# Nanobody mutations against a Bro-N domain-containing protein

The nanobody covers a surface of a Bro-N domain-containing protein from Eubacteriales where strands and helices form a hydrophobic patch edged by charged residues. All structures and outcomes here are computed, with binding judged from predicted interfaces rather than measured.

Target sequence: MDGIKTFTNKEFGTVRTIVKDGEPWFVGKDVAEILGYERTTKVISERIDDDDKFMVSSKTQSQFGIELGQRGGWLINESGLYSLILGSKLPKAKTFKR

Starting nanobody sequence: EVQLQASGGGLVQPGGSLRLSCAASGISVRSSSMSWYRQAPGKQREVVATIGALFFIYYQDSVEGRFTISRDMAKNTVYLQMNSLKPEDTAVYFCNAKPLLSPSLEYWGQGTQVTVSS

In silico complex, binder last:
């Protein structure tokens, strides 16, 4: 892992992010909640391709320096994030759809 | 056919500046994650900076504050402005592209040599 960064966008908000080999892996729950999804784990599991997501277990999350809860959580890349944006009705998501 | 043409390298004294360019064809820099990597002799290739397709920008800790990644949509080109160069920045620099909608695809340009020496 190249490091942990908090990514903050003025219009989108703050998302915990891990950088791996120059690629951003966003905490999926953070993004999904910002976009208004209720069942964040389910939507990430069902809508995002396996290549666009990575599960961090409860055992390994401390090694990444990130707290994802007792069950761990999904990290998603930009392609996965884009998939969630396309499904969102939030006004902020319209800016990214163009 | 995707092509990435990296240029702008050269020999510069410590404290100097260079601007690298990566002209893309066959792929859009607007809709791709664009990165600069570098590789010094005997070392592994490492990411230097990334400008994502959405709103993500990343810099390696050693270059943050000195290097700036940017893109020009009209020229379909990505830049790396390198200021306050140090001898440890000496490496071959490579441009990399990953399309947002096909992230398993990855394209590399030819390297451009940057040498920082007094």
């Amino acid at each position: 892992m190249d490091g942990i960064k908090t990514f903050t966008n003025k219009e989108f908000g703050t998302v915990r992010t891990i950088v791996k080999d120059g690629e951003p892996w966003f905490v999926g729950k953070d993004v999904a909640e910002i976009l208004g999804y209720e069942r964040t784990t389910k939507v990430i599991s069902e809508r995002i391709d396996d290549d666009d997501k990575f599960m961090v277990s409860s055992k390994t999350q401390s090694q990444f320096g990130i707290e994802l809860g007792q069950r761990g959580g999904w990290l998603i890349n930009e392609s996965g994030l884009y998939s969630l944006i396309l499904g969102s009705k939030l006004p902020k998501a319209k800016t990214f759809k163009r | 056919e995707v092509q990435l043409q990296a240029s702008g390298g050269g020999l510069v004294q410590p404290g100097g500046s260079l601007r690298l360019s990566c002209a893309a064809s066959g792929i859009s820099v607007r809709s791709s994650s664009m990165s600069w990597y570098r590789q010094a002799p005997g070392k592994q290739r490492e990411v230097v900076a990334t400008i994502g397709a959405l709103f993500f920008i990343y810099y390696q800790d050693s270059v943050e504050g000195r290097f700036t990644i940017s893109r020009d949509m009209a020229k379909n080109t990505v830049y790396l402005q390198m200021n306050s160069l140090k001898p440890e920045d000496t490496a071959v620099y490579f441009c990399n592209a990953k399309p947002l909608l096909s992230p398993s695809l990855e394209y590399w340009g030819q390297g451009t040599q940057v040498t920082v020496s007094s």

Numbering is sequential along each chain, with no antibody scheme applied. Mutations are always in the binder, and each trial is compared with the best design so far.

## Trial 1: F55L+L100Y

Binder F55, in CDR2, lies against target N9, F12, L81 and F96. L100, in CDR3, contacts target E78, S79 and Y82, with a backbone hydrogen bond to S79. The predicted effect is negative, and no reliable pose emerges. Leucine may underfill the aromatic patch, or tyrosine may crowd the helix.

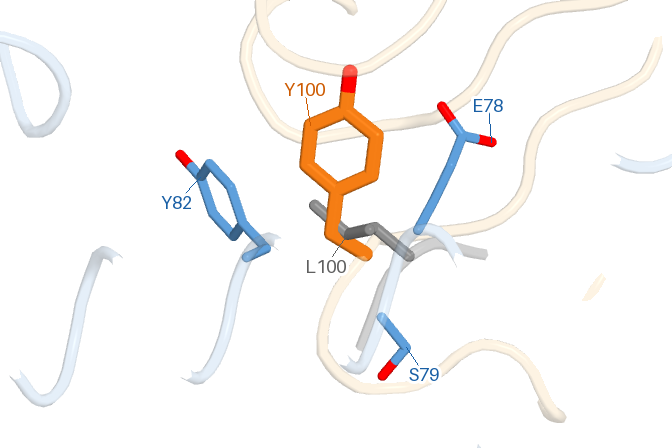
L100Y beside target E78, S79 and Y82, with the old side chain gray, the new one orange and target residues blue. Each close-up shows one of several predicted models, with close polar atoms joined by dashes; the description keeps to bonds found in a majority of the models.

## Trial 2: A53I+F56W

In CDR2, the A53 backbone hydrogen-bonds to target E78, while F56 rests on target F7, V19, P24 and F26. Together the mutations have a negative predicted effect. The binding mode becomes uncertain, perhaps because one or both larger side chains lack room.

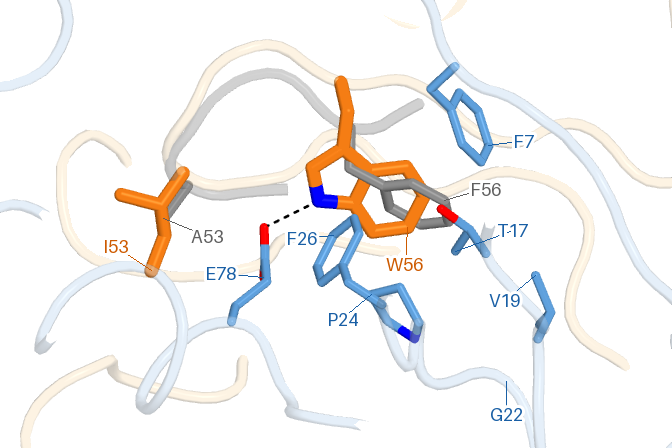
F56W and A53I near target F7, V19, P24, F26 and E78.

## Trial 3: L54I+K98L+S104R+E106Q

CDR2's L54 touches target L81 and Y82 and bonds to E78 through its backbone. In CDR3, K98 forms a salt bridge with target E23, while S104 and E106 have no stable partners. The predicted effect is positive, and all four mutations carry forward.

I54 keeps the old contacts and adds target I85 and F96. L98 rests against E23 without the salt bridge, R104 pairs with target D52, and Q106 grazes target D21. Fuller hydrophobic contact and the new charge pair may both help, though neither is tested alone.

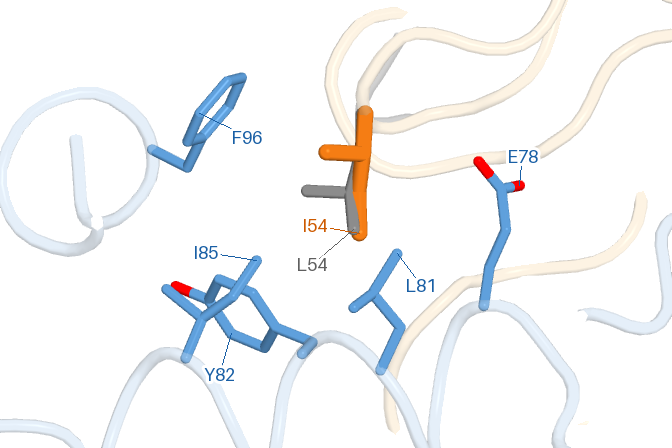
L54I among target E78, L81, Y82, I85 and F96.

## Trial 4: G52K

Binder G52, in CDR2, only brushes target E78. Lysine here has a strongly negative predicted effect. The model cannot place the binder reliably, although E78 offers an opposite charge. The loop probably needs glycine's small size or backbone freedom.

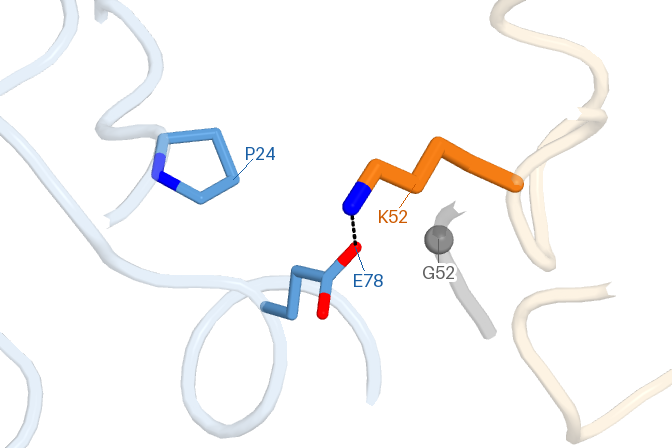
G52K near target P24 and E78.

## Trial 5: L98A+L100S

Binder L98 leans on target E23, and L100 on target E78, S79 and Y82. Shortening both is strongly negative in the prediction. No dependable pose remains, plausibly because CDR3 gives up too much contact surface.

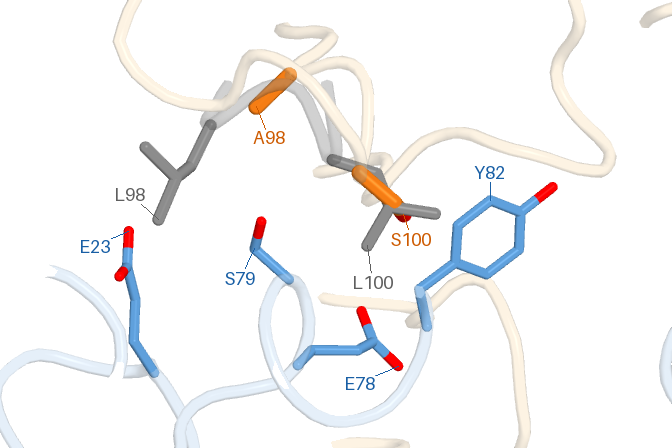
L100S and L98A beside target E23, E78, S79 and Y82.

## Trial 6: L98K+L101G

Binder L98 contacts target E23, and L101, also in CDR3, touches target Y82. This pair has a positive predicted effect and is kept.

The restored K98 both lies against E23 and forms a salt bridge with it. G101 takes over from L100 in making a backbone hydrogen bond to target S79. Binder P103 gains contact with target D51, while Y59 loses a backbone bond to target K5. The recovered charge pair, a more flexible loop, or both could explain the gain.

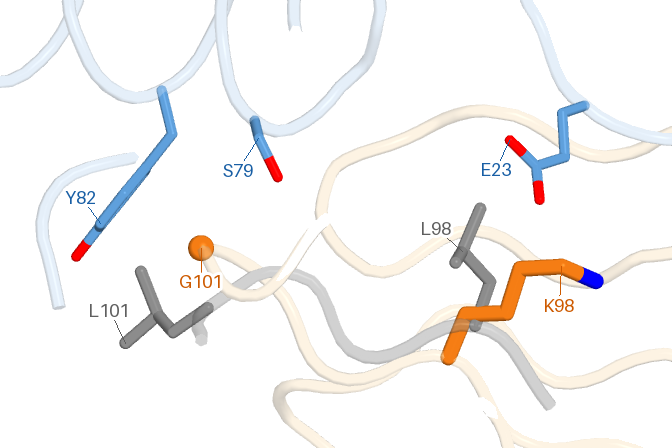
L98K and L101G with target E23, S79 and Y82.

## Trial 7: G52Y

The starting point is again binder G52, in faint contact with target E78. The predicted effect is large and negative. Tyrosine, like lysine, leaves the pose unresolved. Similar results from such different side chains suggest a problem of space or backbone shape.

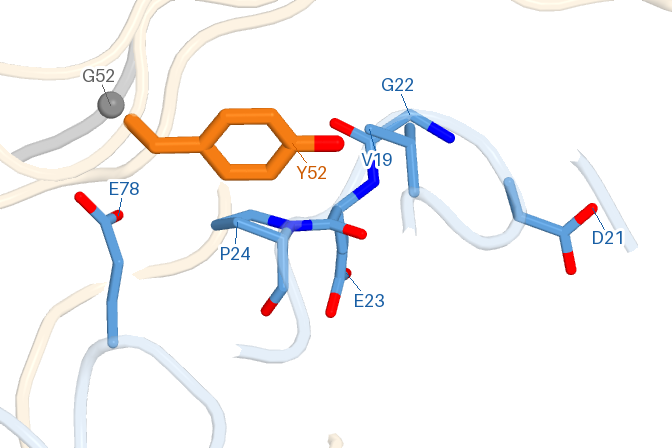
G52Y laid onto the earlier design's pose, near target V19, D21, G22, E23, P24 and E78.

## Trial 8: L100F+R104N

Binder L100 sits against target E78 and Y82, and R104 now pairs with target D51. The prediction shows a negative effect.

F100 adds contact with target S79, but N104 only skims D51. CDR2 also readjusts: I54 loses target L81 and I85 while gaining E78, and F55 trades F26 for F96 and a backbone bond to E78. The lost salt bridge or the altered packing may be responsible.

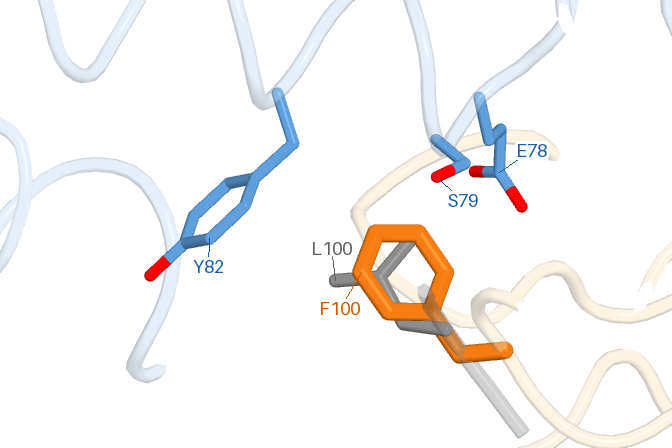
L100F against target E78, S79 and Y82.

## Trial 9: T50G+Y59M

In CDR2, T50 hydrogen-bonds to the backbone of target G22, and Y59 lightly touches target K5. Here the predicted effect is negative.

G50 makes no lasting contact, and M59 stays marginal. The pose shifts, separating binder I54, F55 and F56 from target I85, F26 and F7, respectively. The threonine hydroxyl may help hold CDR2 in place, though M59 could contribute to the shift.

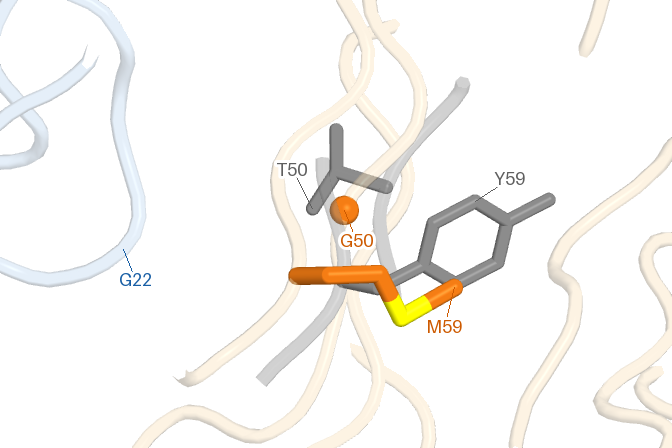
Y59M and T50G, shown with target G22.

## Trial 10: R30I+Y59I

R30, in CDR1, is close to the like-charged target R98, while binder Y59 grazes target K5. A negative effect is predicted.

I30 has no stable partner, and I59 still just reaches K5. Removing a repulsion might be expected to help, so these contacts do not explain the result.

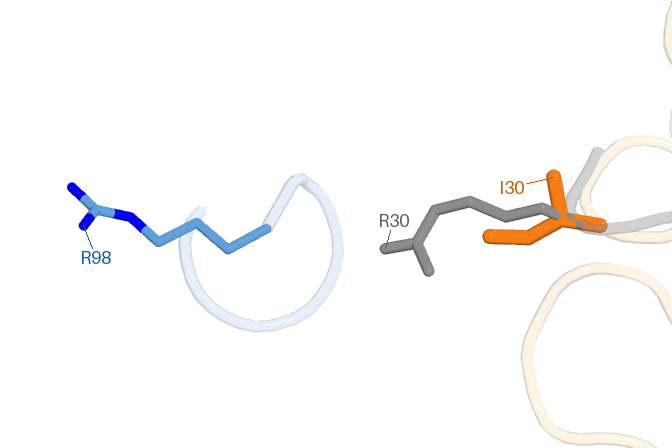
R30I near target R98.

## Trial 11: T50A+F56A

Binder T50 bonds to the backbone of target G22, and F56 covers the hydrophobic strand surface around target F7. The predicted effect of two alanines is strongly negative. No convincing pose is found, probably because a hydrogen bond and a broad aromatic contact disappear together.

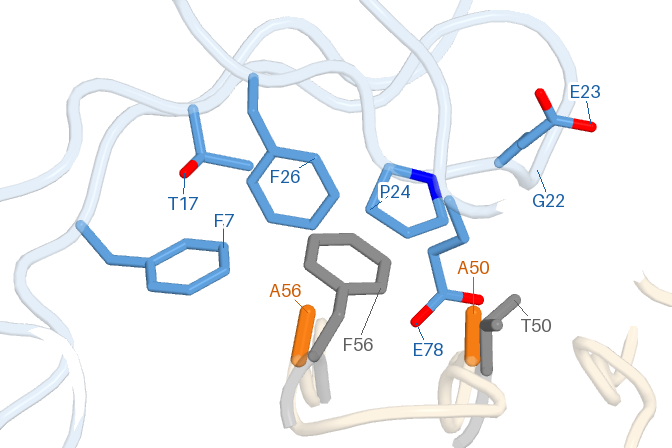
F56A and T50A near target F7, G22, P24 and F26.

## Trial 12: G52Y+A53L+F55W+Y59N

Binder G52 and A53 adjoin target E78, F55 contacts target F7, N9, F12, F26 and L81, and Y59 brushes target K5. The set has a large negative predicted effect, and the pose is uncertain. G52Y does comparable harm alone, so little can be learned about the other three.

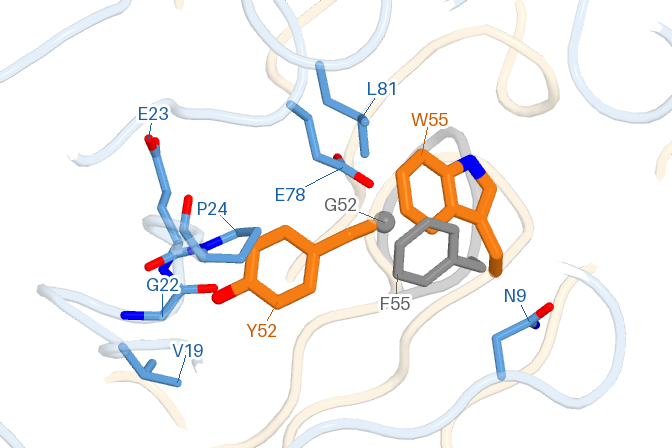
F55W and G52Y laid onto the earlier design's pose, near target N9, P24, E78 and L81.

## Trial 13: G52A+A53M+Y58H+K98S

Binder G52 skims target E78, and A53 bonds to it through the backbone. Y58, in CDR2, rests on target V19 and G22, and K98 pairs with target E23. The predicted effect is strongly negative, with no trustworthy pose. Crowding in CDR2 and loss of the salt bridge are both plausible causes, so this does not show whether alanine alone fits at 52.

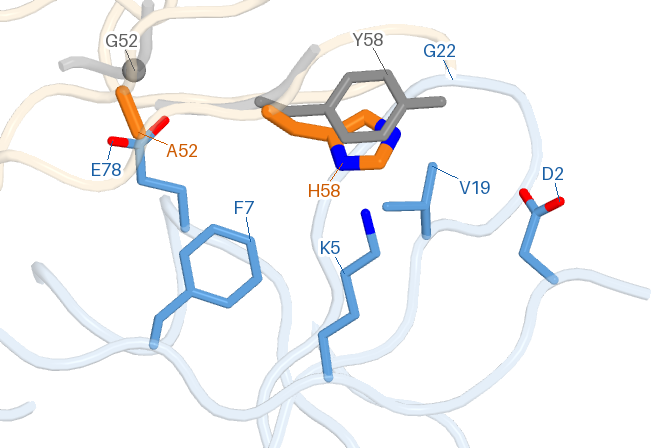
Y58H and G52A near target K5, F7, V19, G22 and E78.

## Trial 14: I54P+L100G

Binder I54 contacts target L81, Y82, I85 and F96 and bonds to E78 through its backbone. L100 lies on target E78 and Y82. The pair comes out negative in the prediction.

P54 retains only I85 and F96, and G100 hardly reaches the helix. Binder Y37, T50 and G101 lose hydrogen bonds, while R30 and S33 gain them and A53 meets target L81. Proline lacks a backbone NH, which likely explains its lost bond to E78, but the missing leucine may matter too.

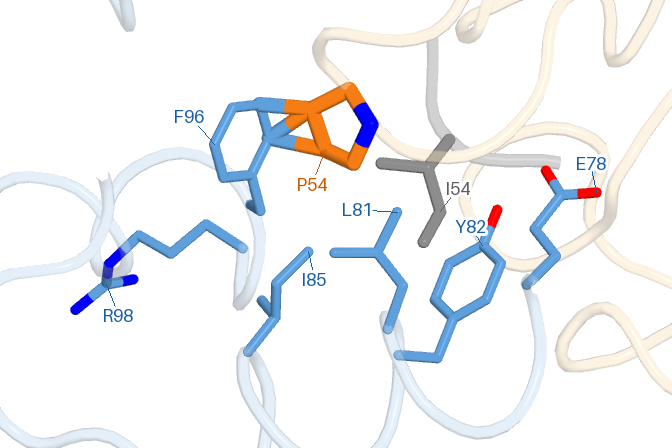
I54P among target E78, L81, Y82, I85, F96 and R98.

## Trial 15: I54E

Binder I54 occupies the patch formed by target L81, Y82, I85 and F96, beside E78. Glutamate produces a large negative predicted effect.

E54 makes only glancing contact with E78, Y82 and F96. Nearby hydrogen bonds rearrange, and binder T50 loses its bond to target G22. A carboxylate is probably costly to bury among hydrophobic residues, especially next to the acidic E78.

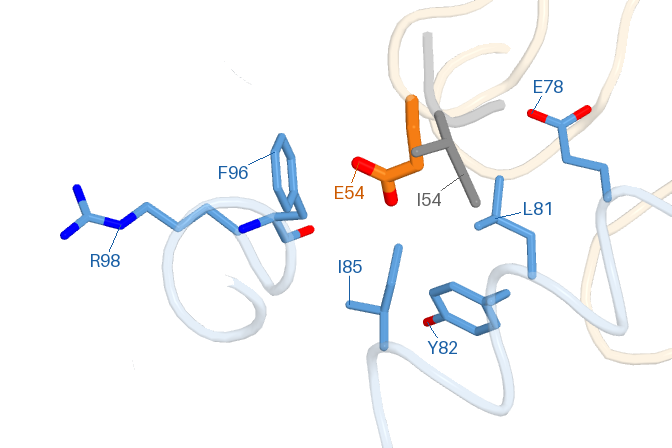
I54E with target E78, L81, Y82, I85, F96 and R98.

## Trial 16: S31F

S31, in CDR1, has no consistent contact with the target. The predicted effect of phenylalanine is positive, and the mutation is kept.

F31 only brushes target Y82, but binder S33 gains a hydrogen bond to target E23, and I54 gains side-chain contact with E78. The benefit may be indirect, with the ring helping to settle the neighboring loops.

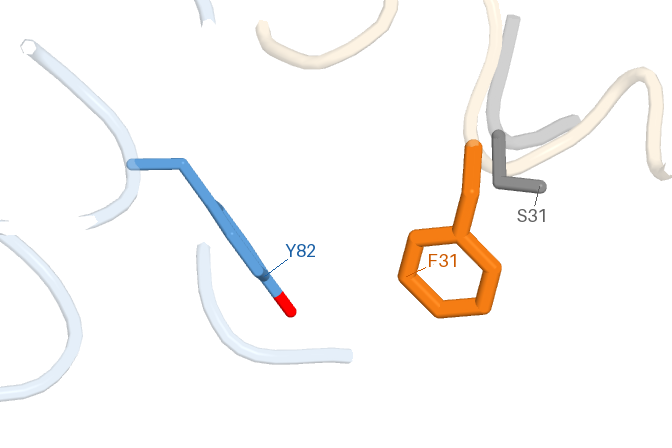
S31F beside target Y82.

## The resulting design

The best design overall carries S31F+L54I+L101G+S104R+E106Q, with K98 restored. It is predicted to be far better than the start, although confidence in its interface is only moderate.

Final sequence: EVQLQASGGGLVQPGGSLRLSCAASGISVRFSSMSWYRQAPGKQREVVATIGAIFFIYYQDSVEGRFTISRDMAKNTVYLQMNSLKPEDTAVYFCNAKPLGSPRLQYWGQGTQVTVSS

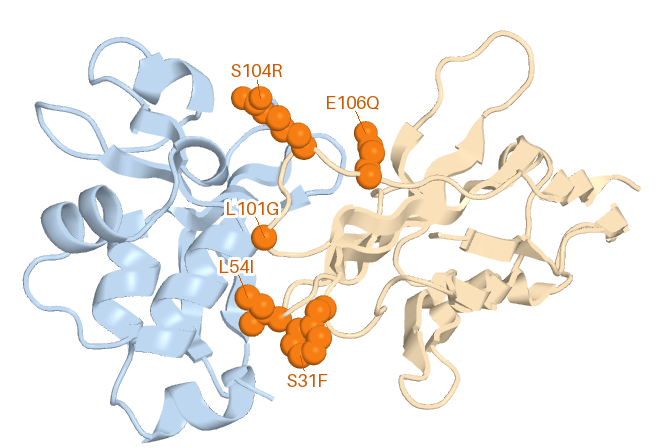
The whole final complex, with the target pale blue, the binder pale orange and side chains that differ from the start as orange spheres.

## What this target wants from a binder

The predictions favor a hydrophobic CDR2. Isoleucine at binder position 54 fits against target L81, Y82, I85 and F96, while F55, F56 and Y58 cover the adjoining patch, including target F7, F12, V19 and P24. Hydrogen bonds from binder Y37 and T50 reach the backbone of target D21 and G22, and the backbone at 53 and 54 engages target E78.

In CDR3, the favored design sets K98 and R104 against target E23 and D51, leucine at 100 against the helix, and glycine at 101 beside target S79. In CDR1, phenylalanine is preferred to serine at 31.

The clearest things to avoid, each tested alone, are a large side chain at binder position 52 and glutamate at 54. Replacing T50, F55, F56 or L100 also looks unfavorable in the predictions, but that evidence comes only from combined mutations.